Recognition of a bacterial guanylate kinase by a nanobody

The target was a bacterial guanylate kinase, the enzyme that phosphorylates GMP to GDP. Its site was a mostly helical surface on which leucines lay among charged side chains.

Target sequence: MTNKGHLFVISGPSGVGKSTIIARILEQRPELLYSISYTSRPKRGQERDGVDYHFISEAMFKARIDAGKLTEWAEVHGHLYGTSATFIEKSLTEGNDVVLDIDVEGAKKLLSKYPEAISIFVVPPTMKELQERLSGRKTDSPDAVERRFKNARAEMAQVHFYDHVLVNDDLAEVVLKLDLIIDGLVKSPQTDDTVKSSRCKARES

Starting nanobody (VHH, 115 residues): QLQLVESGGGLVQAGGSMRLSCAASRNIEDLAVGWHRQAPGKQRELVAKIYKDIIRYADSVKGRFTISRDNTKNTVYLQMNSLKVEDTAVYYCAAFDPKRNTFYWGQGTQVTVSS

This is the structural model for those sequences.
């Protein structure tokens, strides 16, 4: 199959507006598939099974690990999270492009298995705006705010790992850039050739 | 730099047709070019885009609008048929230069669809 689809990995700090961007690109591209993650944690609030996550038991999750059906997984705060290998492989083999929303650590694991995947990191227009969004939750203690800010800075420090950096300032512009990246028509001016070489140079074209 | 100038907007009755033009100050063959619109109180949204041979339309205009370009005239067109009142907006020509990671926007042209 010479016309396999491509995998698009999207990361960015909490509150950056990633879900809005993804919703808009999925609306504009009905052929684009979204990889829904598996989790062993219980559903919260208004979350829906098969939309926000595939909510499964810990036993079922571990069975999927043993069967090789997850391409990456991690335990976070006592709950398991993972990405379907079966969905991704089938979708790409059928010539469909796939997008997924994943944190930085999951992205690193996924990209080691799919070095041709295109990685995109979404940032706010300024660090001040990110700080304001994280500080605007008045119920948080000073220690909780500091921990969240430290985590956000650590994620922002990982931007050099990604092929593309998208600033979510003007929604129309960021969605258009993402659309062009998915079409394979934009090389990132932000991506170091060294980063691409470490992941993708083993493959031709 | 790149200048984009829209023309062809105005008042039209529902069910009517209108063609917008966007004249570019230089060659646009290697740019992603297209049309966005902004209705009062709404965010600017994609209407149609063309880059190389790839054309994409917003679902709301698919089958009614046609984007095209003439590289010899450095011009992008939007043919709008079967116009509806909800098509009323300011229409902006846009170009994105992937090599420079730079957007260019026109000043916009008003399209008003009356019932």
């Amino acid at each position: 199959m010479t016309n396999k689809g491509h995998l698009f990995v999207i990361s960015g700090p909490s509150g950056v507006g990633k879900s809005t961007i993804i919703a808009r690109i999925l609306e504009q591209r009905p052929e684009l598939l979204y990889s829904i993650s598996y989790t062993s944690r219980p559903k919260r609030g208004q979350e829906r099974d098969g939309v926000d996550y595939h909510f499964i038991s810990e036993a079922m999750f571990k069975a999927r690990i043993d069967a090789g059906k997850l391409t990456e997984w991690a335990e976070v705060h006592g709950h398991l999270y993972g990405t379907s290998a079966t969905f991704i492989e089938k979708s790409l083999t059928e010539g469909n492009d796939v997008v997924l929303d994943i944190d930085v650590e999951g992205a690193k694991k996924l990209l080691s298995k799919y070095p041709e995947a295109i990685s995109i990191f979404v940032v706010p227009p300024t660090m001040k705006e990110l700080q304001e969004r994280l500080s605007g939750r008045k119920t948080d203690s000073p220690d909780a705010v500091e921990r969240r800010f430290k985590n956000a800075r650590a994620e922002m420090a990982q931007v050099h790992f990604y092929d593309h950096v998208l600033v979510n300032d003007d929604l129309a512009e960021v969605v258009l850039k993402l659309d062009l990246i998915i079409d394979g028509l934009v090389k990132s001016p932000q991506t170091d050739d060294t980063v691409k070489s470490s992941r993708c140079k083993a493959r031709e074209s | 730099q790149l200048q984009l100038v829209e023309s062809g907007g105005g008042l039209v009755q529902a069910g009517g047709s209108m063609r917008l033009s966007c004249a570019a100050s230089r060659n646009i063959e290697d740019l992603a070019v297209g049309w966005h619109r902004q209705a009062p109180g709404k965010q600017r949204e994609l209407v149609a885009k063309i880059y190389k041979d790839i054309i994409r339309y917003a679902d709301s205009v698919k089958g009614r609008f046609t984007i095209s370009r003439d590289n010899t005239k450095n011009t992008v067109y939007l043919q709008m048929n079967s116009l509806k009142v909800e098509d009323t907006a300011v229409y902006y020509c846009a170009a994105f230069d992937p090599k420079r990671n730079t957007f260019y926007w026109g000043q916009g042209t008003q399209v008003t669809v009356s019932s």

Numbering is sequential along each chain and follows no antibody scheme. The site comprised the target helix spanning L171 to D183, its flanking loops, and a neighbouring stretch from R24 to P30. All structures and binding outcomes described here were estimated by computation, and none was measured.

1. The first edit, R56->W, replaced a CDR2 arginine that formed salt bridges with target E31, D179 and D183 while lying near the like charge of R29. Against the target, it made for a far worse predicted binder than the starting design. No reliable pose emerged, so the cause was uncertain, but a bulky indole may have been ill suited to this charged patch.

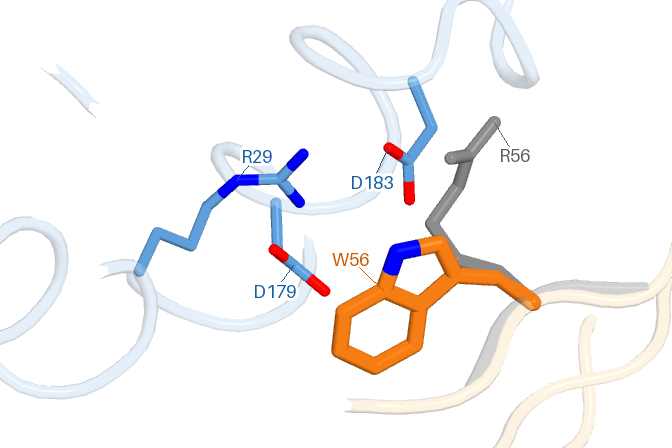
R56->W near target R29, D179 and D183, with the old binder laid onto the new pose, the old side chain gray, the new one orange and target residues blue. Dashes in these pictures mark polar contacts in a single prediction; the text counts only contacts that most of the models share.

2. In CDR1, A32->Y enlarged a residue whose methyl group rested against target L180. The variant was predicted to lower affinity, and the starting design remained the running best. The binder could not be placed with confidence; plausibly, the space beside L180 was too small for an aromatic ring.

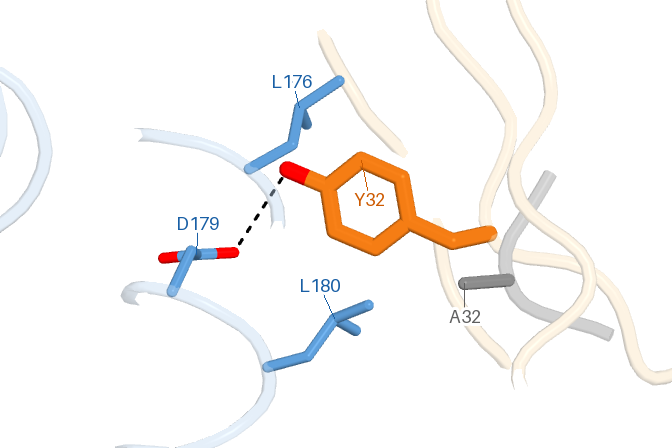
A32->Y with target L176, D179 and L180.

3. The edit Y51->P removed a CDR2 ring that lay against target L185. Versus the running best, the variant was predicted to be much the weaker binder, and its contacts could not be assigned. Proline has little reach and restricts the backbone, either of which could have disturbed the fit.

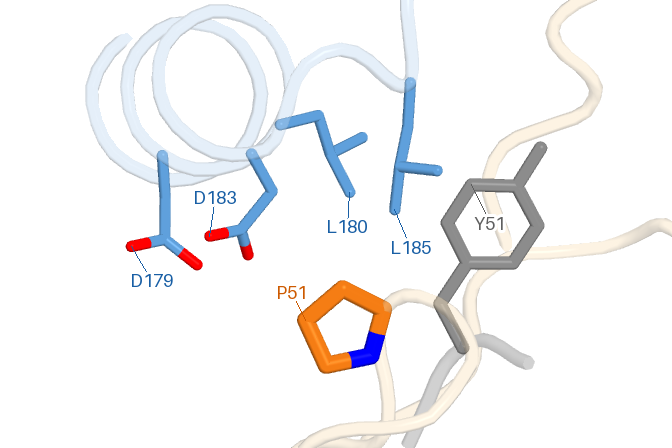
Y51->P with target D179, L180, D183 and L185.

4. In CDR3, F103->M altered a residue that packed along target E173, L176 and K177. The binder ended up binding far worse in the prediction, with no dependable pose. Methionine is also hydrophobic, which suggested that the flat, rigid shape of the phenyl ring mattered on this helix.

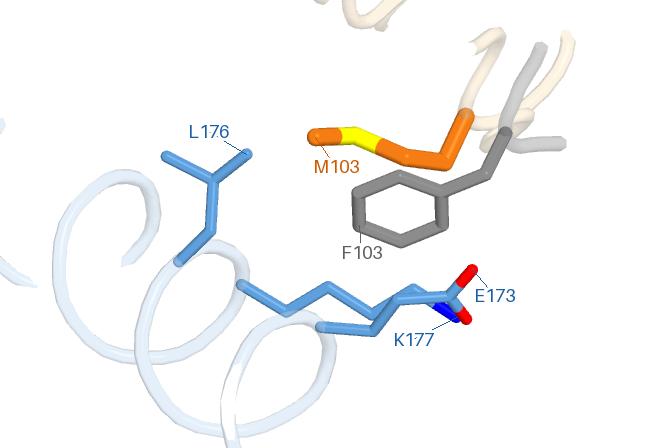
F103->M with target E173, L176 and K177.

5. This trial combined A32->G and Y51->W, at positions that touched target L180 and L185, respectively. The modelled interaction suffered badly, and no trustworthy arrangement was found. Glycine removed a packing methyl group and tryptophan demanded more room, but the loss could not be assigned to either alone.

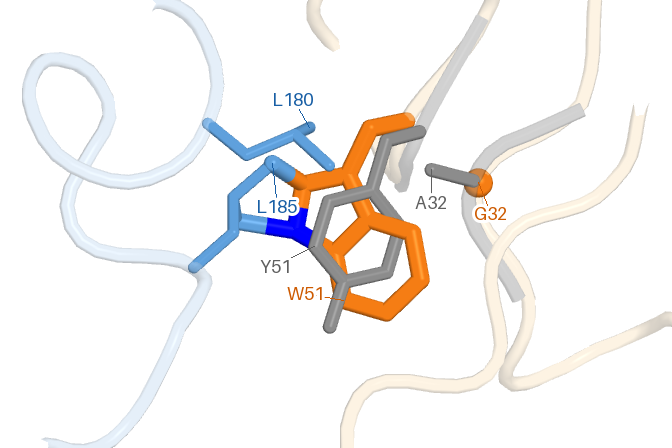
Y51->W and A32->G with target L180 and L185.

6. The edits K99->P and N101->D were made together in CDR3, where K99 had no persistent target contact and N101 formed a hydrogen bond with target K177. Modelling suggested that the binder gained affinity, and both edits entered the running best. P99 likewise made no lasting contact, whereas D101 formed a salt bridge with K177. The charge pair offered a reasonable explanation, although proline might also have stiffened the loop, and neither edit was tried separately.

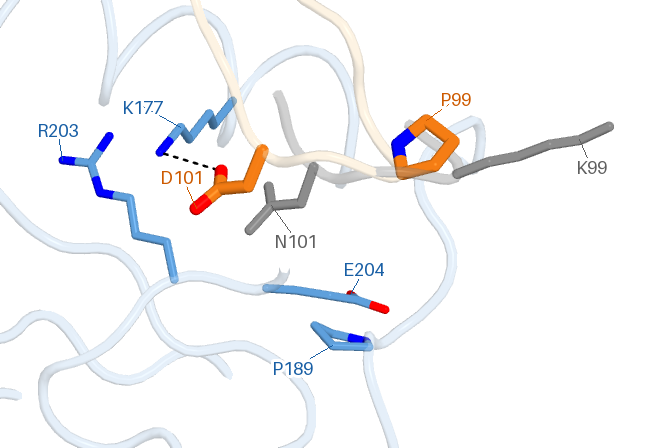
N101->D and K99->P with target K177, P189, R203 and E204.

7. The edit P98->Y replaced a CDR3 proline that only grazed target V186. It made for a far worse predicted binder and was not kept. The tyrosine packed against target V186 and K187 and formed a hydrogen bond to the K187 backbone, so the contacts did not explain the loss. The proline may have been needed to shape the loop.

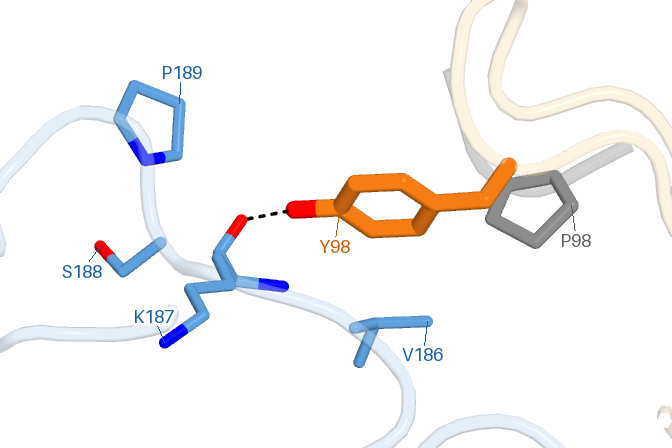
P98->Y with target V186, K187, S188 and P189.

8. The edit F96->Y added a hydroxyl to a CDR3 ring resting on target K177 and L180. It was predicted to enhance affinity and was carried forward. Y96 preserved those contacts and also reached target L176. The slightly longer side chain probably covered the helix more fully, as no new hydrogen bond to the target appeared.

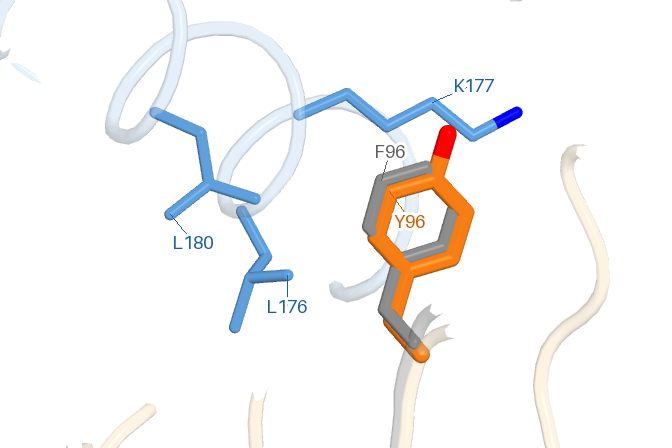
F96->Y with target L176, K177 and L180.

9. The edit D101->T exchanged the binder's salt-bridge partner for target K177 for a neutral, branched residue. Versus the running best, the variant was expected to be a much weaker binder. Its pose was unresolved, but threonine lacks the charge of aspartate and may have reached the lysine less readily.

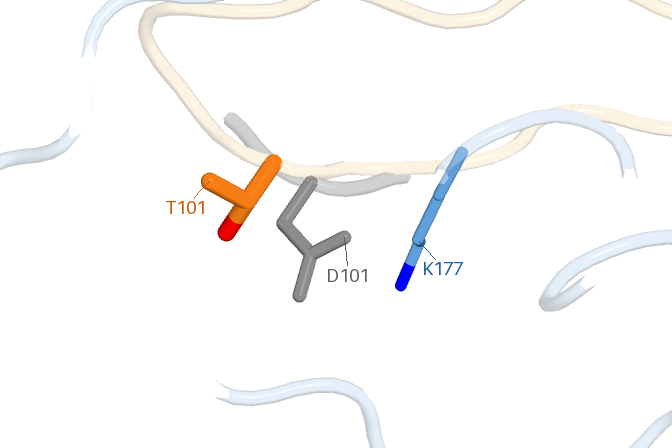
D101->T with target K177.

10. In CDR2, R56->Q replaced the arginine that bridged to target E31, D179 and D183 and by now also packed against R29. The binder ended up binding about as well as before in the model, and R56 was retained. Glutamine only brushed target Q28, R29 and D179, and binder W105 lost its contact with target A172. The salt bridges thus seemed to give little net benefit, perhaps being offset by repulsion from R29. The earlier loss with tryptophan more likely reflected its bulk or hydrophobicity.

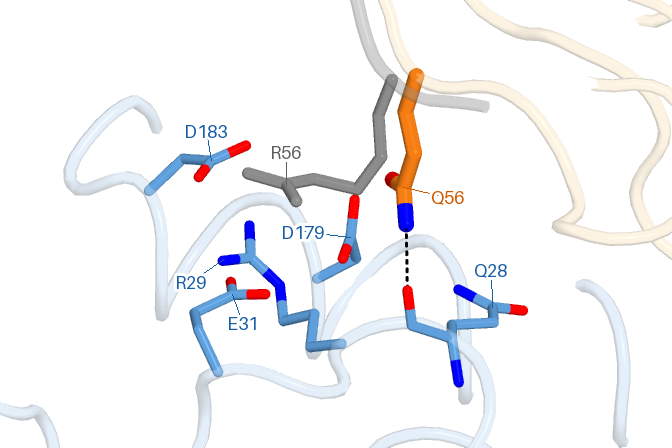
R56->Q with target Q28, R29, E31, D179 and D183.

11. The edit F103->Y put a hydroxyl on the CDR3 ring that lay across target E173, L176 and K177. The predicted interaction suffered greatly. Tyrosine still packed against E173 and L176 and gained a hydrogen bond to the E173 backbone, but it no longer touched K177. Accommodating the hydroxyl may have pulled the ring out of its preferred position.

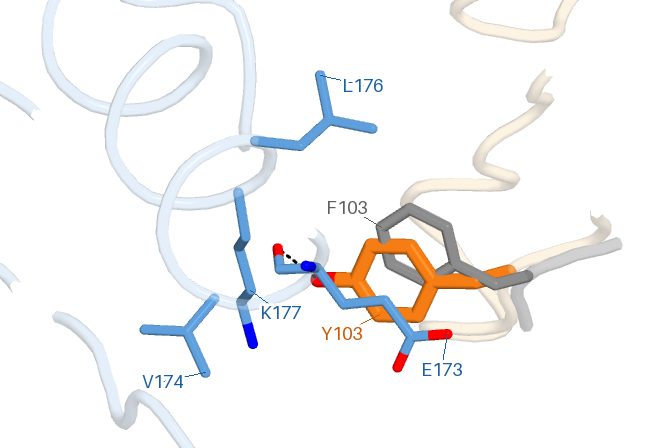
F103->Y with target E173, V174, L176 and K177.

12. The edit D101->G deleted the CDR3 side chain that paired with target K177. Modelling suggested that the binder lost a great deal of affinity, and it gave no credible pose. As with threonine, the missing carboxylate was a likely cause, possibly compounded here by a more flexible loop.

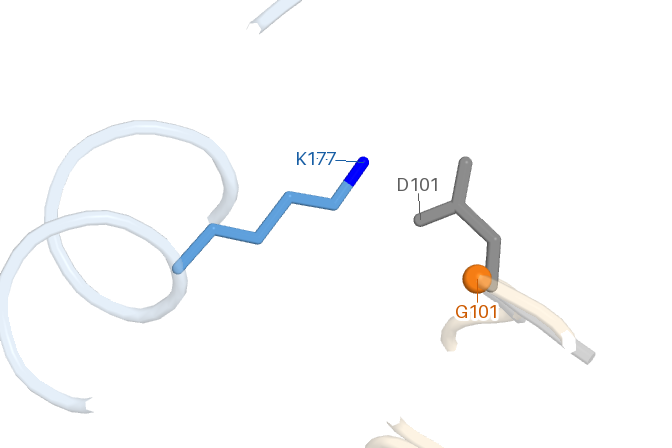
D101->G with target K177.

13. The edit K49->N shortened and neutralized a CDR2 residue that lay against target L176 and L180 and formed salt bridges with D179 and D183. It made for a better predicted binder, which became the running best. N49 kept only the contact with L176, and binder Y96 ceased to touch that leucine. These losses did not account for the gain. One possibility was that partly burying the lysine's charge beside the leucines had cost more than its salt bridges returned.

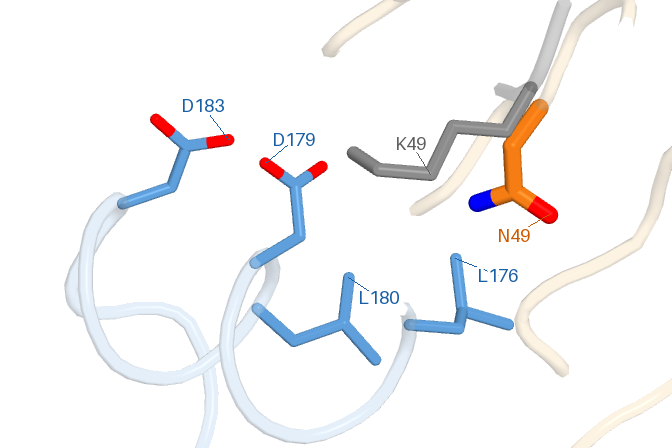
K49->N with target L176, D179, L180 and D183.

14. The edit Y51->L placed an aliphatic side chain where the CDR2 tyrosine now touched target L180 and L185. It was predicted to preserve affinity, and the running best kept Y51. Leucine packed against the same residues, which implied that a nonpolar surface of suitable size mattered more here than the ring or its hydroxyl.

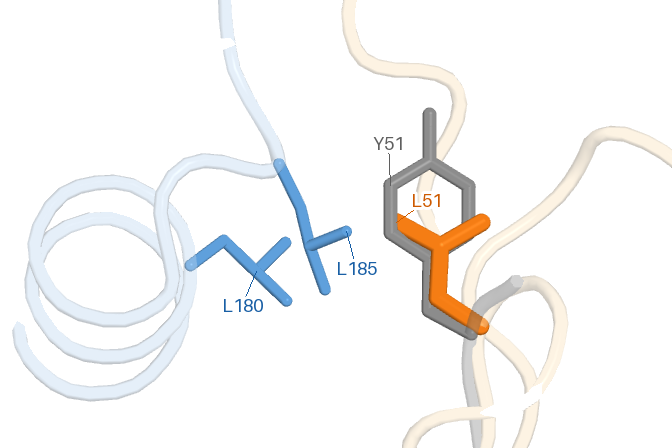
Y51->L with target L180 and L185.

15. The edits Y51->R and D101->L changed both the residue covering target L180 and L185 and the partner of target K177. Versus the running best, the variant was computed to be far weaker, and its placement was uncertain. A charge beside leucines and a hydrocarbon opposite a lysine each seemed a poor match, but their effects could not be separated.

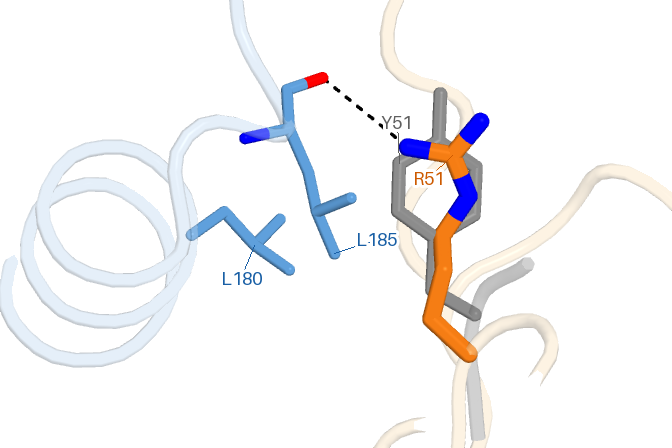
Y51->R with target L180 and L185.

16. This trial paired A32->V, at a position now in only light contact with target L180, with Y96->Q, at the ring resting on target K177 and L180. The binder ended up binding far worse in the prediction, without a reliable pose. Crowding by valine, loss of aromatic packing, or both could have been responsible.

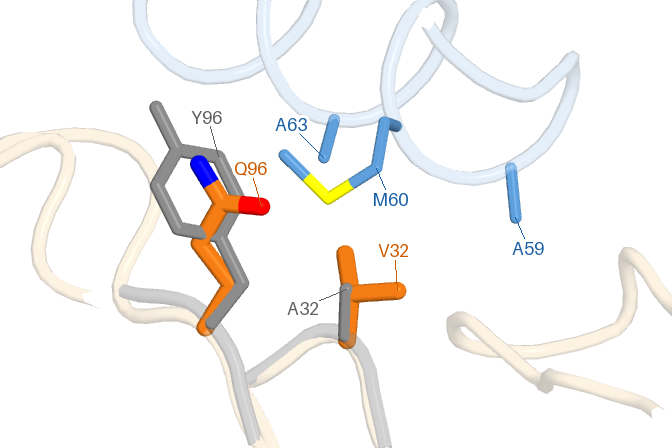
Y96->Q and A32->V with target A59, M60 and A63, the old binder laid onto the new pose.

The best design overall was that of trial 13, which carried K49->N, F96->Y, K99->P and N101->D. It was predicted to bind far better than the starting nanobody, although confidence in its modelled interface was only moderate.

Final sequence: QLQLVESGGGLVQAGGSMRLSCAASRNIEDLAVGWHRQAPGKQRELVANIYKDIIRYADSVKGRFTISRDNTKNTVYLQMNSLKVEDTAVYYCAAYDPPRDTFYWGQGTQVTVSS

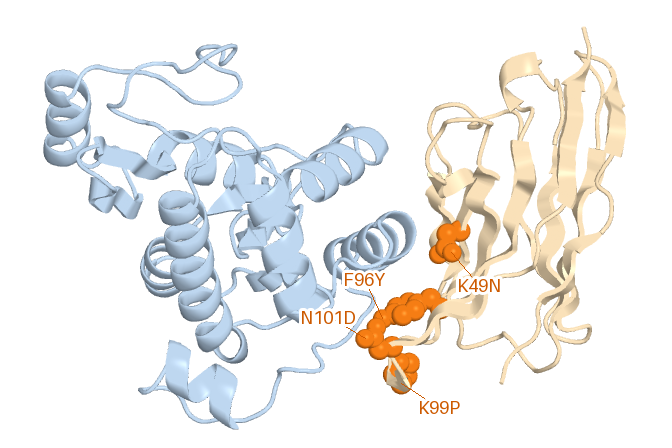
The whole final complex, with the target pale blue, the binder pale orange and side chains that differ from the start shown as orange spheres.

The predictions favored a binder that covered target L176, L180 and L185 with uncharged side chains and presented a carboxylate to target K177. In CDR3, this meant tyrosine at 96, phenylalanine at 103 and aspartate at 101, supported by proline at 98; proline at 99 was favored only as part of a paired edit. In CDR2, asparagine was preferred to lysine at 49, while tyrosine or leucine served at 51 and arginine or glutamine at 56. No variant that replaced the small A32 of CDR1 matched the running best. Binder Q43, R44, L46, I54, D59 and W105 completed the interface but were never varied.

The predictions disfavored large aromatic residues at binder positions 32, 56 and 98, proline at 51, methionine or tyrosine at 103, and threonine or glycine at 101. Extra hydrogen bonds and salt bridges were an unreliable guide to predicted affinity: either K49 or R56 could give up its pairing with target D179 and D183, whereas every variant that gave up the pairing with K177 fared far worse.